Side-chain swaps in an antibody Fv modelled against HypA

The target was the hydrogenase maturation factor HypA from Gammaproteobacteria.

Target sequence: MHELSLLWSVRETLEEQALEHKFSKVVQVTLEIGRLACVETAALRFCFDTVMKDSLAENAELVILEIKGVGICRQCGERSEMESLYIPCTHCGSLHVELVQGIGMKIKDLIVI

Starting Fv, numbered sequentially along each chain: VH: QVQLQESGPGLVKPSETLSLTCTVSGFSFTFVKGHWVRQAPGKGLEWLGVINVNGDTHYNTPFTSRLTISVDTSKNQFSLKLSSVTAADTAVYYCARERLRAIDHWGQGTLVTVSS VL: EIVLTQSPDFQSVTPKEKVTITCRASQSIIFLLHWYQQKPDQSPKLLIKHASMLASGIPSRFSGSGSGTDFTLTINSLEAEDAATYYCQQSYSRRGTFGQGTKLEIK

Structure prediction before any mutation:
């Protein structure tokens, strides 16, 4: 499951950050998730507490921020906001749109003790 | 490189205490747990117990009266003591590391024989 | 106490065949089920973590599936080196319960 693998990756990153920056408890995790990343946020929320149980992020608040998809049209060169994959350029209708934003996930912020 | 190595006597007399040490290297003990698991000859894996860096333990129910697991982070070690042993405690004893809620590395195992 | 029951206990298999091993938990363990391979006279080795995640260095012919109480380990094209005993293990509770094991032999 894609969402589960992402959450275990987040927990691994939190543990690495805690060793490097010498904190021992995470009370809030803010994730930025691209609209085009094919991630179900409901699935993330459903699994989050289980993945973080018995970790430094146990009972942490999960905040999810959505990042808009952006493509650059290869035909006209204009930027287009993308609601989903395979949407034509909003300026010229070309299907040759290169995605430049909204395709990934990252940890934006942590609140630690 | 993650390494775990069991050490201790290979022969223990009945009624005495089996004592083993797991020496670890290649990782921080902060976010991991140490497990002890044994395997009698020709049998399956039997989980004994677990300890974290703070010394918090959980033991398999049949062993709660005889088993002590301890940790010494200054020496990168965690240890097993099993008291009042009998021939039924003859087994290969493994230490293992749990990280991200899965046991991901095992020691090579040490055979302990309980015999007169 | 959570009990893990594997099936079959023993299976003799021809190389290149697909092998399926099951593990059934006495109560839901969500996705907190792991698979280990143990070859004769060797330590166990992690194959699959969290029901379906392939461990580092494990060939892609191994896969895991399931959630809740019913889990499956699949070897899609058995190789001679896969002769071993396979164990499931749960980490839902703080107890590290193992299944009884499934021994695979090569014909």
């Amino acid at each position: 499951m894609h969402e589960l693998s992402l959450l275990w990756s987040v927990r691994e990153t939190l543990e690495e950050q805690a060793l490097e920056h010498k904190f021992s408890k995470v009370v809030q995790v803010t994730l930025e998730i691209g609209r085009l990343a094919c991630v179900e946020t409901a699935a993330l929320r459903f699994c989050f507490d289980t993945v973080m149980k018995d970790s430094l992020a146990e009972n942490a608040e999960l905040v999810i921020l959505e990042i808009k998809g952006v493509g650059i049209c290869r035909q006209c060169g204009e930027r287009s906001e993308m609601e989903s994959l395979y949407i034509p350029c909003t300026h010229c209708g070309s299907l040759h749109v290169e995605l430049v934003q909204g395709i990934g996930m990252k940890i934006k912020d942590l609140i630690v003790i | 490189q993650v390494q775990l190595q069991e050490s201790g006597p290979g022969l223990v007399k009945p009624s005495e205490t089996l004592s083993l040490t797991c020496t670890v290297s290649g990782f921080s003990f902060t976010f991991v747990k140490g497990h002890w698991v044994r395997q009698a000859p020709g049998k399956g894996l039997e989980w004994l117990g677990v300890i974290n860096v703070n010394g918090d333990t959980h033991y398999n129910t049949p062993f709660t009266s005889r088993l002590t697991i301890s940790v010494d982070t200054s020496k990168n070690q965690f240890s097993l003591k099993l008291s009042s042993v009998t021939a039924a405690d003859t087994a290969v004893y493994y230490c293992a590391r749990e990280r991200l809620r899965a046991i991901d590395h095992w020691g090579q195992g040490t055979l302990v024989t309980v015999s007169s | 106490e959570i009990v893990l029951t594997q099936s079959p206990d023993f299976q003799s298999v021809t190389p290149k065949e697909k092998v399926t091993i099951t593990c059934r938990a006495s109560q839901s363990i969500i996705f907190l089920l792991h698979w280990y391979q143990q070859k004769p006279d060797q330590s166990p080795k992690l194959l699959i973590k969290h029901a379906s995640m392939l461990a580092s260095g494990i060939p892609s012919r191994f896969s895991g599936s399931g959630s809740g109480t019913d889990f499956t380990l699949t070897i899609n094209s058995l190789e001679a080196e896969d002769a071993a005993t396979y164990y499931c293990q749960q980490s839902y509770s703080r107890r590290g319960t193992f299944g009884q094991g499934t021994k695979l032999e090569i014909k």

All structures and changes in binding described here were predicted, and none was measured.

The first trial, heavy Arg101Trp in CDR-H3, was predicted to destabilize the complex severely. The arginine had rested against target Trp8 and hydrogen-bonded to the backbone of target Lys53. With tryptophan, no reliable binding pose emerged, perhaps because a rigid double ring could not fit where a flexible chain had. The starting design remained the running best.

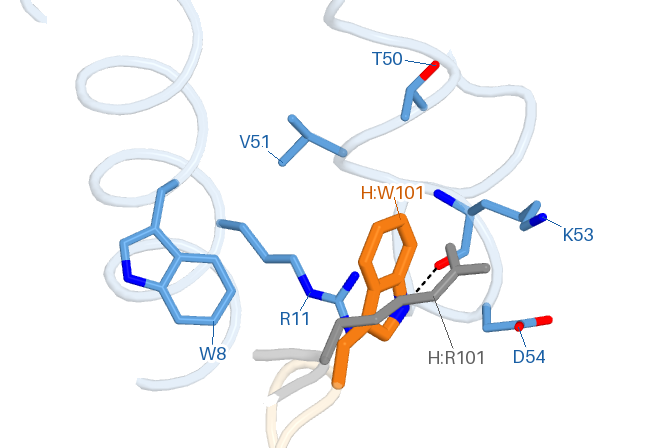
Heavy Arg101Trp near target Trp8, Lys53 and Asp54, with the old side chain gray, the new one orange and target residues blue. The close-ups each come from a single predicted structure, whose polar contacts are dashed; the description keeps to bonds found in a majority of the models.

With light Ser52Leu in CDR-L2, the modelled interaction got stronger. Serine had only grazed target Met1, whereas leucine packed against both Met1 and Leu4. The longer, nonpolar side chain probably covered hydrophobic surface at the target's N-terminus that serine could not reach. The swap joined the running best.

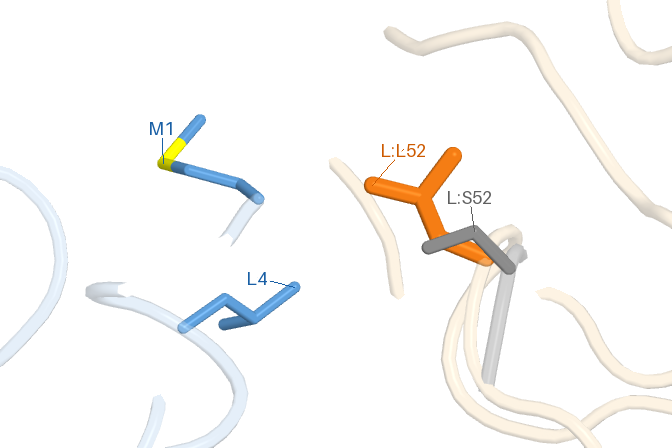
Light Ser52Leu beside target Met1 and Leu4.

Heavy Leu100Phe in CDR-H3 was expected to hurt badly. Leucine had lain against Trp8, Arg11 and Glu12 on a target helix, while the variant could not be placed with confidence. Since phenylalanine is also hydrophobic, the likely difficulty was its size or flat shape.

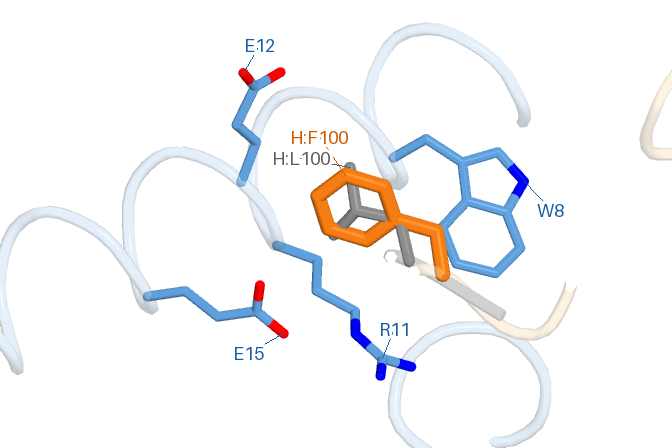
Heavy Leu100Phe among target Trp8, Arg11, Glu12 and Glu15.

Pairing heavy Phe31Val with heavy Leu100Arg made predicted binding far weaker. In CDR-H1, the phenylalanine had touched target Glu15, Ala18, Leu19 and Leu56. Valine would cover less of that patch, and arginine would put a positive charge near target Arg11. The variant had no dependable pose, however, and the two effects could not be separated.

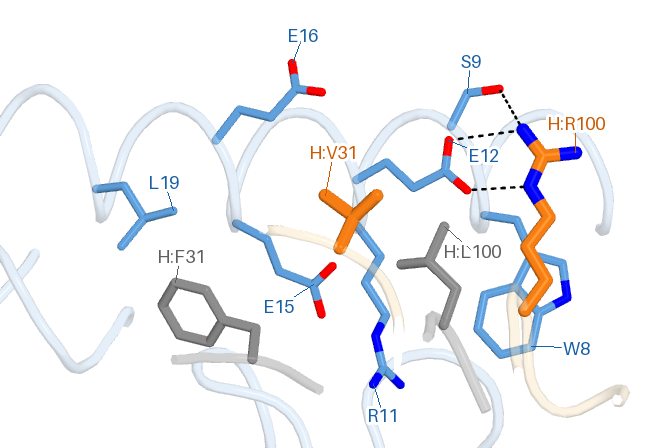
Heavy Phe31Val and Leu100Arg with target Trp8, Arg11, Glu12, Glu15 and Leu19.

The light His50Met variant, in CDR-L2, was expected to be a much weaker binder. Histidine had leaned on target Trp8, and with methionine the binding geometry became uncertain. A compact, flat ring may have suited the indole better than a flexible chain, and histidine was retained.

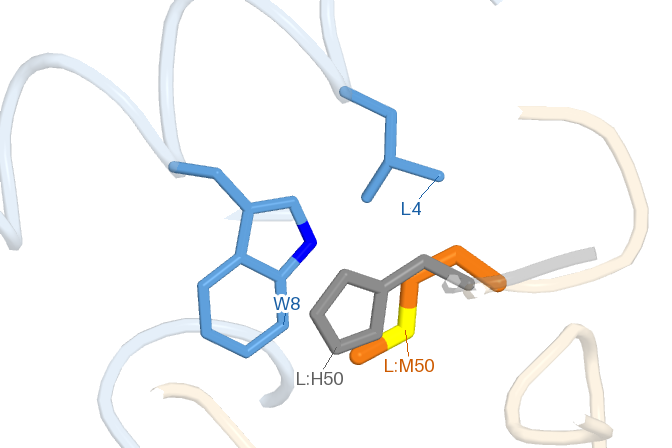
Light His50Met next to target Leu4 and Trp8.

Heavy Arg99Lys in CDR-H3, together with light Phe31Tyr in CDR-L1, left predicted binding about the same. Lysine preserved the salt bridge to target Glu12 but not the packing against it. Light Phe31 had contacted target Leu4, Trp8, Cys47, Thr50 and Val51, of which tyrosine kept only Leu4, and heavy Arg101 lost its hydrogen bond to target Lys53. The contacts did not explain why these losses cost so little. Neither swap was kept.

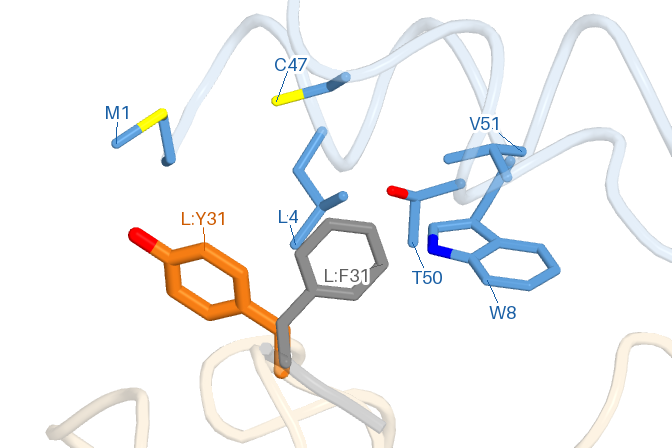
Light Phe31Tyr with target Leu4, Trp8, Cys47, Thr50 and Val51.

Heavy Arg101Ala and light Phe31Trp, made together, were predicted to stabilize the complex. Alanine still touched target Trp8 but gave up the hydrogen bond to the backbone of target Lys53, which was apparently dispensable. Tryptophan met the same largely nonpolar target residues as phenylalanine had. This trial alone could not credit either swap, and both entered the running best.

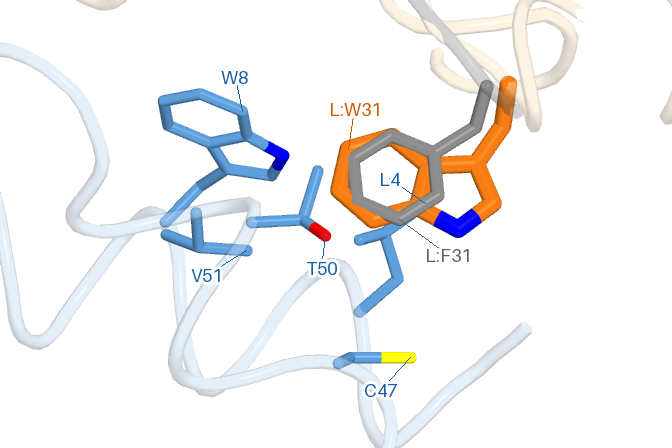
Light Phe31Trp among target Leu4, Trp8, Cys47, Thr50 and Val51.

Light Trp31Asn greatly weakened the modelled interaction. Tryptophan had spanned the patch from target Leu4 and Trp8 to Cys47, Thr50 and Val51, but asparagine reached only Leu4. Neighbouring light Ile30 and Leu32 gained contacts, while heavy Thr30, heavy Arg99 and light Met53 lost packing. A small polar amide seemed a poor substitute for an aromatic ring on this surface.

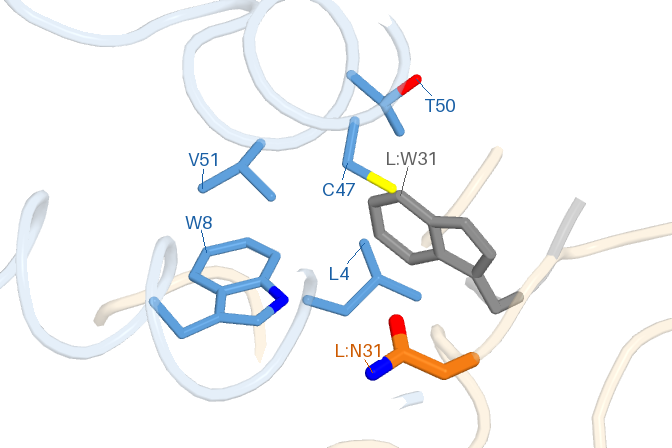
Light Trp31Asn with target Leu4, Trp8, Cys47, Thr50 and Val51.

The combination of heavy Ser28Ile in CDR-H1 and light Met53His in CDR-L2 was expected to hurt. Serine had sat against target Leu19, which isoleucine only brushed. Histidine kept methionine's contact with target Ser5 and added Leu4, while light Ile30 and Leu32 picked up target Thr50 and Trp8, respectively. These mixed changes pointed to no clear cause, and the pair was dropped.

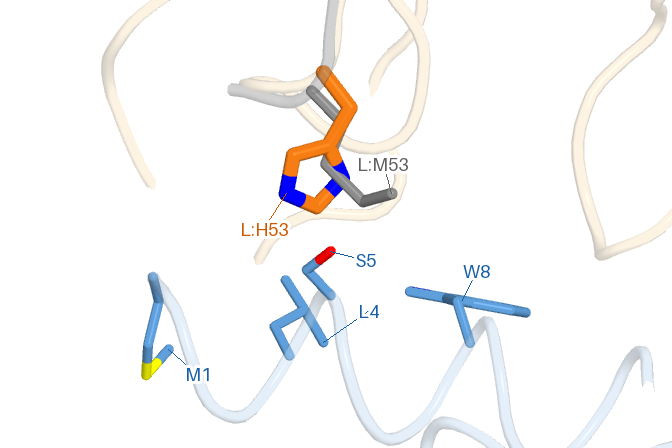
Light Met53His beside target Met1, Leu4, Ser5 and Trp8.

Heavy Leu100Tyr gave far weaker predicted binding. Tyrosine retained leucine's contacts with target Trp8, Arg11 and Glu12, and gains elsewhere included a salt bridge from heavy Arg99 to target Glu15 and a hydrogen bond from light His50 to target Trp8. However, heavy Ser28, Phe31 and Arg99 lost their packing against target Leu19, Ala18 and Glu12, respectively. The larger ring may have unseated the heavy-chain loops, at a cost the new polar bonds did not repay.

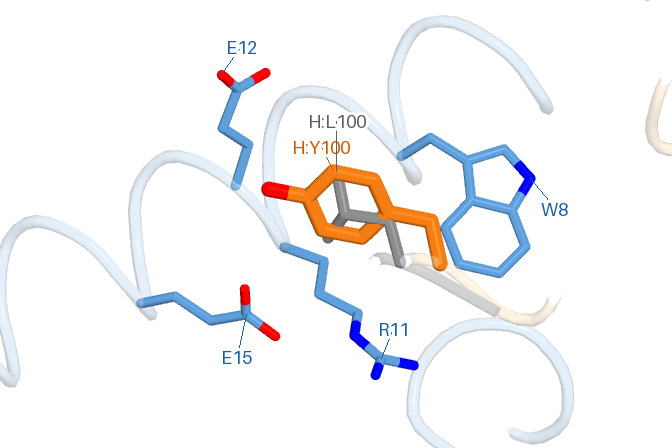
Heavy Leu100Tyr with target Trp8, Arg11, Glu12 and Glu15.

The next trial, heavy Leu100Trp, was predicted to destabilize the complex greatly. Leucine's seat on the target helix gave way to an uncertain pose. Taken with phenylalanine and tyrosine, this suggested that the site had too little room for an aromatic side chain.

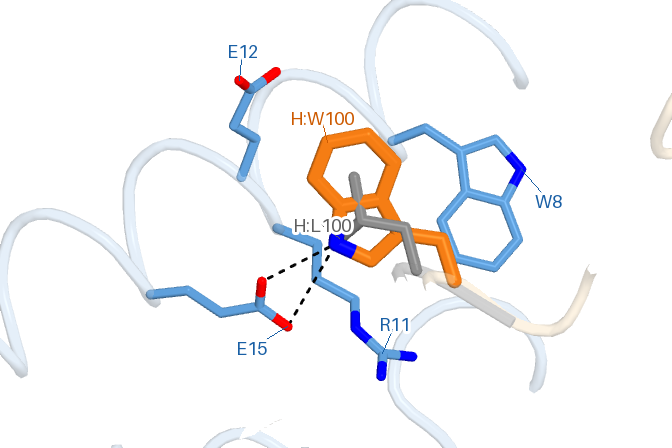
Heavy Leu100Trp near target Trp8, Arg11, Glu12 and Glu15.

Heavy Ala101Trp was expected to produce a much weaker binder. Alanine had fitted against target Trp8, whereas the variant yielded no trustworthy arrangement. Tryptophan had now fared poorly in place of both arginine and alanine, which implicated its own bulk more than the loss of a charge.

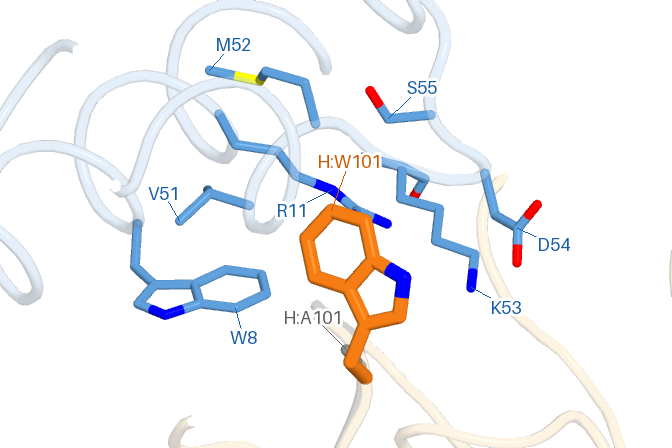
Heavy Ala101Trp, laid onto the earlier design's pose, with target Trp8, Arg11, Val51, Lys53 and Asp54.

With heavy Leu100Ile, the modelled interaction got weaker, though less sharply than with the aromatic swaps. Isoleucine kept the contacts with target Trp8, Arg11 and Glu12 and added Glu15, so lost contacts did not explain the result. It matches leucine in size but branches closer to the backbone, which may have made for a less comfortable fit.

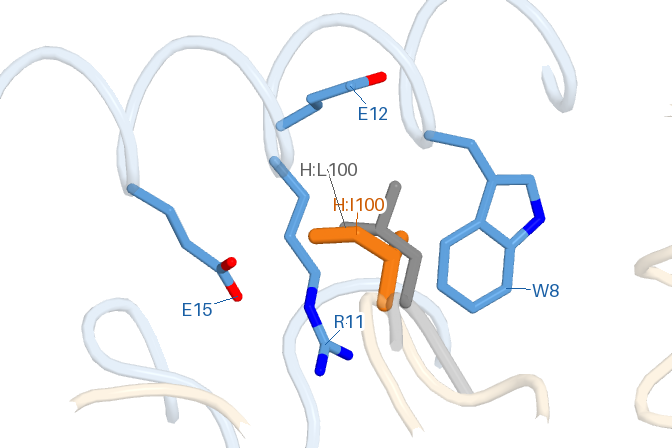
Heavy Leu100Ile among target Trp8, Arg11, Glu12 and Glu15.

Light Trp31Val was expected to hurt considerably. Like asparagine, valine held only target Leu4 from the patch that tryptophan had covered, and new packing by light Ile30 and Leu32 did not compensate. Hydrophobicity alone therefore seemed insufficient. Tyrosine had been tolerated in a paired swap despite similarly reduced contacts, hinting that the ring itself mattered.

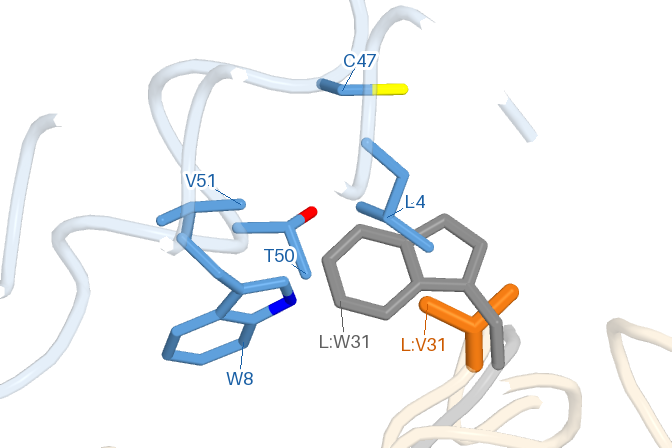
Light Trp31Val with target Leu4, Trp8, Cys47, Thr50 and Val51.

After heavy Leu100Gln, predicted binding was much weaker. No credible pose replaced leucine's packing on target Trp8, Arg11 and Glu12. Glutamine is close to leucine in size but polar, so the site probably required a nonpolar surface as well as a matching shape. Leucine stayed in the running best.

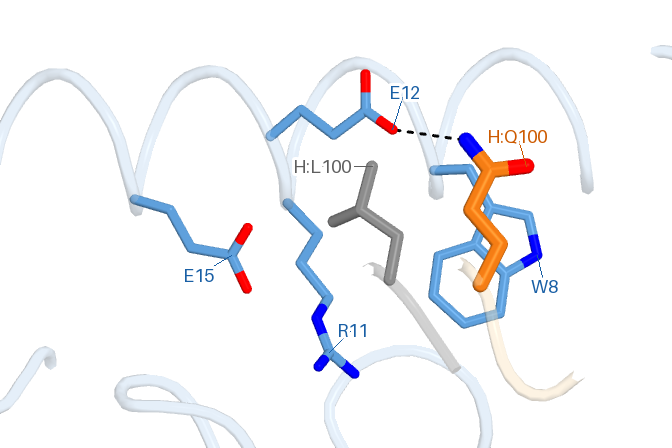
Heavy Leu100Gln beside target Trp8, Arg11, Glu12 and Glu15.

Light Trp31Phe, a return to the starting residue, was expected to help and was carried forward. Phenylalanine touched the same target residues as tryptophan, and its smaller ring may have let the loop settle closer: light Ile30 gained target Thr50, and light Leu32 gained Trp8 and Thr50, although heavy Ser28 lost target Leu19. The new running best differed from the earlier light Ser52Leu design only by heavy Arg101Ala, so the alanine appeared responsible for the gain in its paired trial.

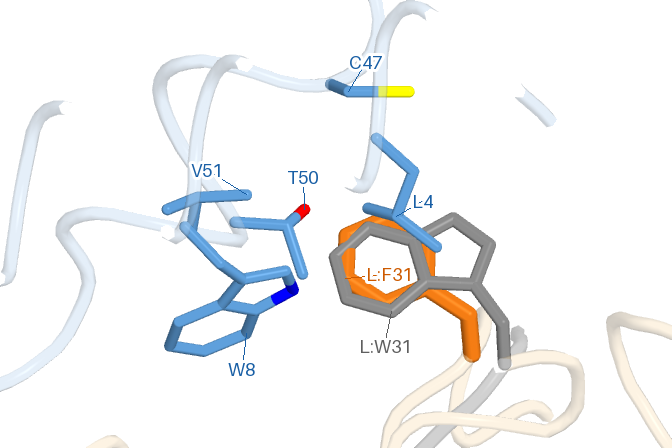
Light Trp31Phe among target Leu4, Trp8, Cys47, Thr50 and Val51.

Light Tyr92Gln in CDR-L3 left the modelled interaction essentially unchanged. The hydrogen bond from this residue's backbone to target Lys53 persisted, glutamine added another to the same lysine, and heavy Ser28 regained target Leu19. The new bond may merely have replaced bonds to water. The swap was not adopted.

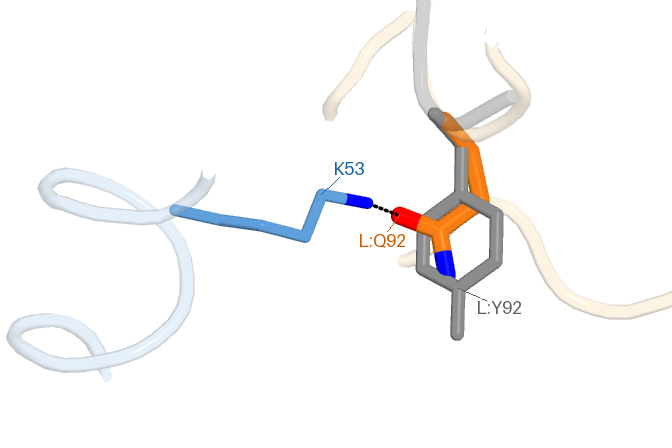
Light Tyr92Gln next to target Lys53.

The best design overall carried light Ser52Leu and heavy Arg101Ala, and it was expected to be a far stronger binder than the start, with a confidently modelled interface.

Final Fv: VH: QVQLQESGPGLVKPSETLSLTCTVSGFSFTFVKGHWVRQAPGKGLEWLGVINVNGDTHYNTPFTSRLTISVDTSKNQFSLKLSSVTAADTAVYYCARERLAAIDHWGQGTLVTVSS VL: EIVLTQSPDFQSVTPKEKVTITCRASQSIIFLLHWYQQKPDQSPKLLIKHALMLASGIPSRFSGSGSGTDFTLTINSLEAEDAATYYCQQSYSRRGTFGQGTKLEIK

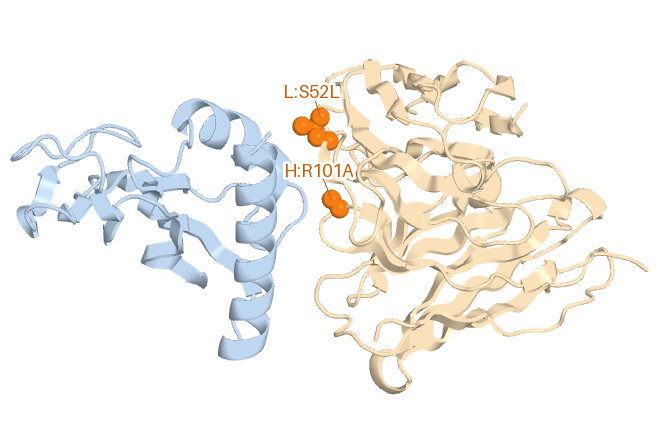
The whole final complex, with the target pale blue, the binder pale orange and the side chains that differ from the start as orange spheres.

The predictions favored a binder that surrounded target Trp8 with closely fitting side chains. Heavy 100 needed leucine, with even isoleucine falling short. Heavy 101 did best as a small alanine, and light 50 preferred histidine to methionine. Light 31 called for an aromatic ring, phenylalanine ahead of tryptophan, across target Leu4, Trp8, Cys47, Thr50 and Val51, while light 52 benefited from a nonpolar leucine near target Met1.

Around this core, the favored design kept heavy Phe31 on the target's Leu19 patch and salt bridges from heavy Arg99 to target Glu12 and from heavy Lys33 and light Arg94 to target Asp54, though none of these was varied alone. The predictions argued against aromatic or polar residues at heavy 100, tryptophan at heavy 101 and small side chains at light 31, and they did not reliably reward extra contacts or hydrogen bonds.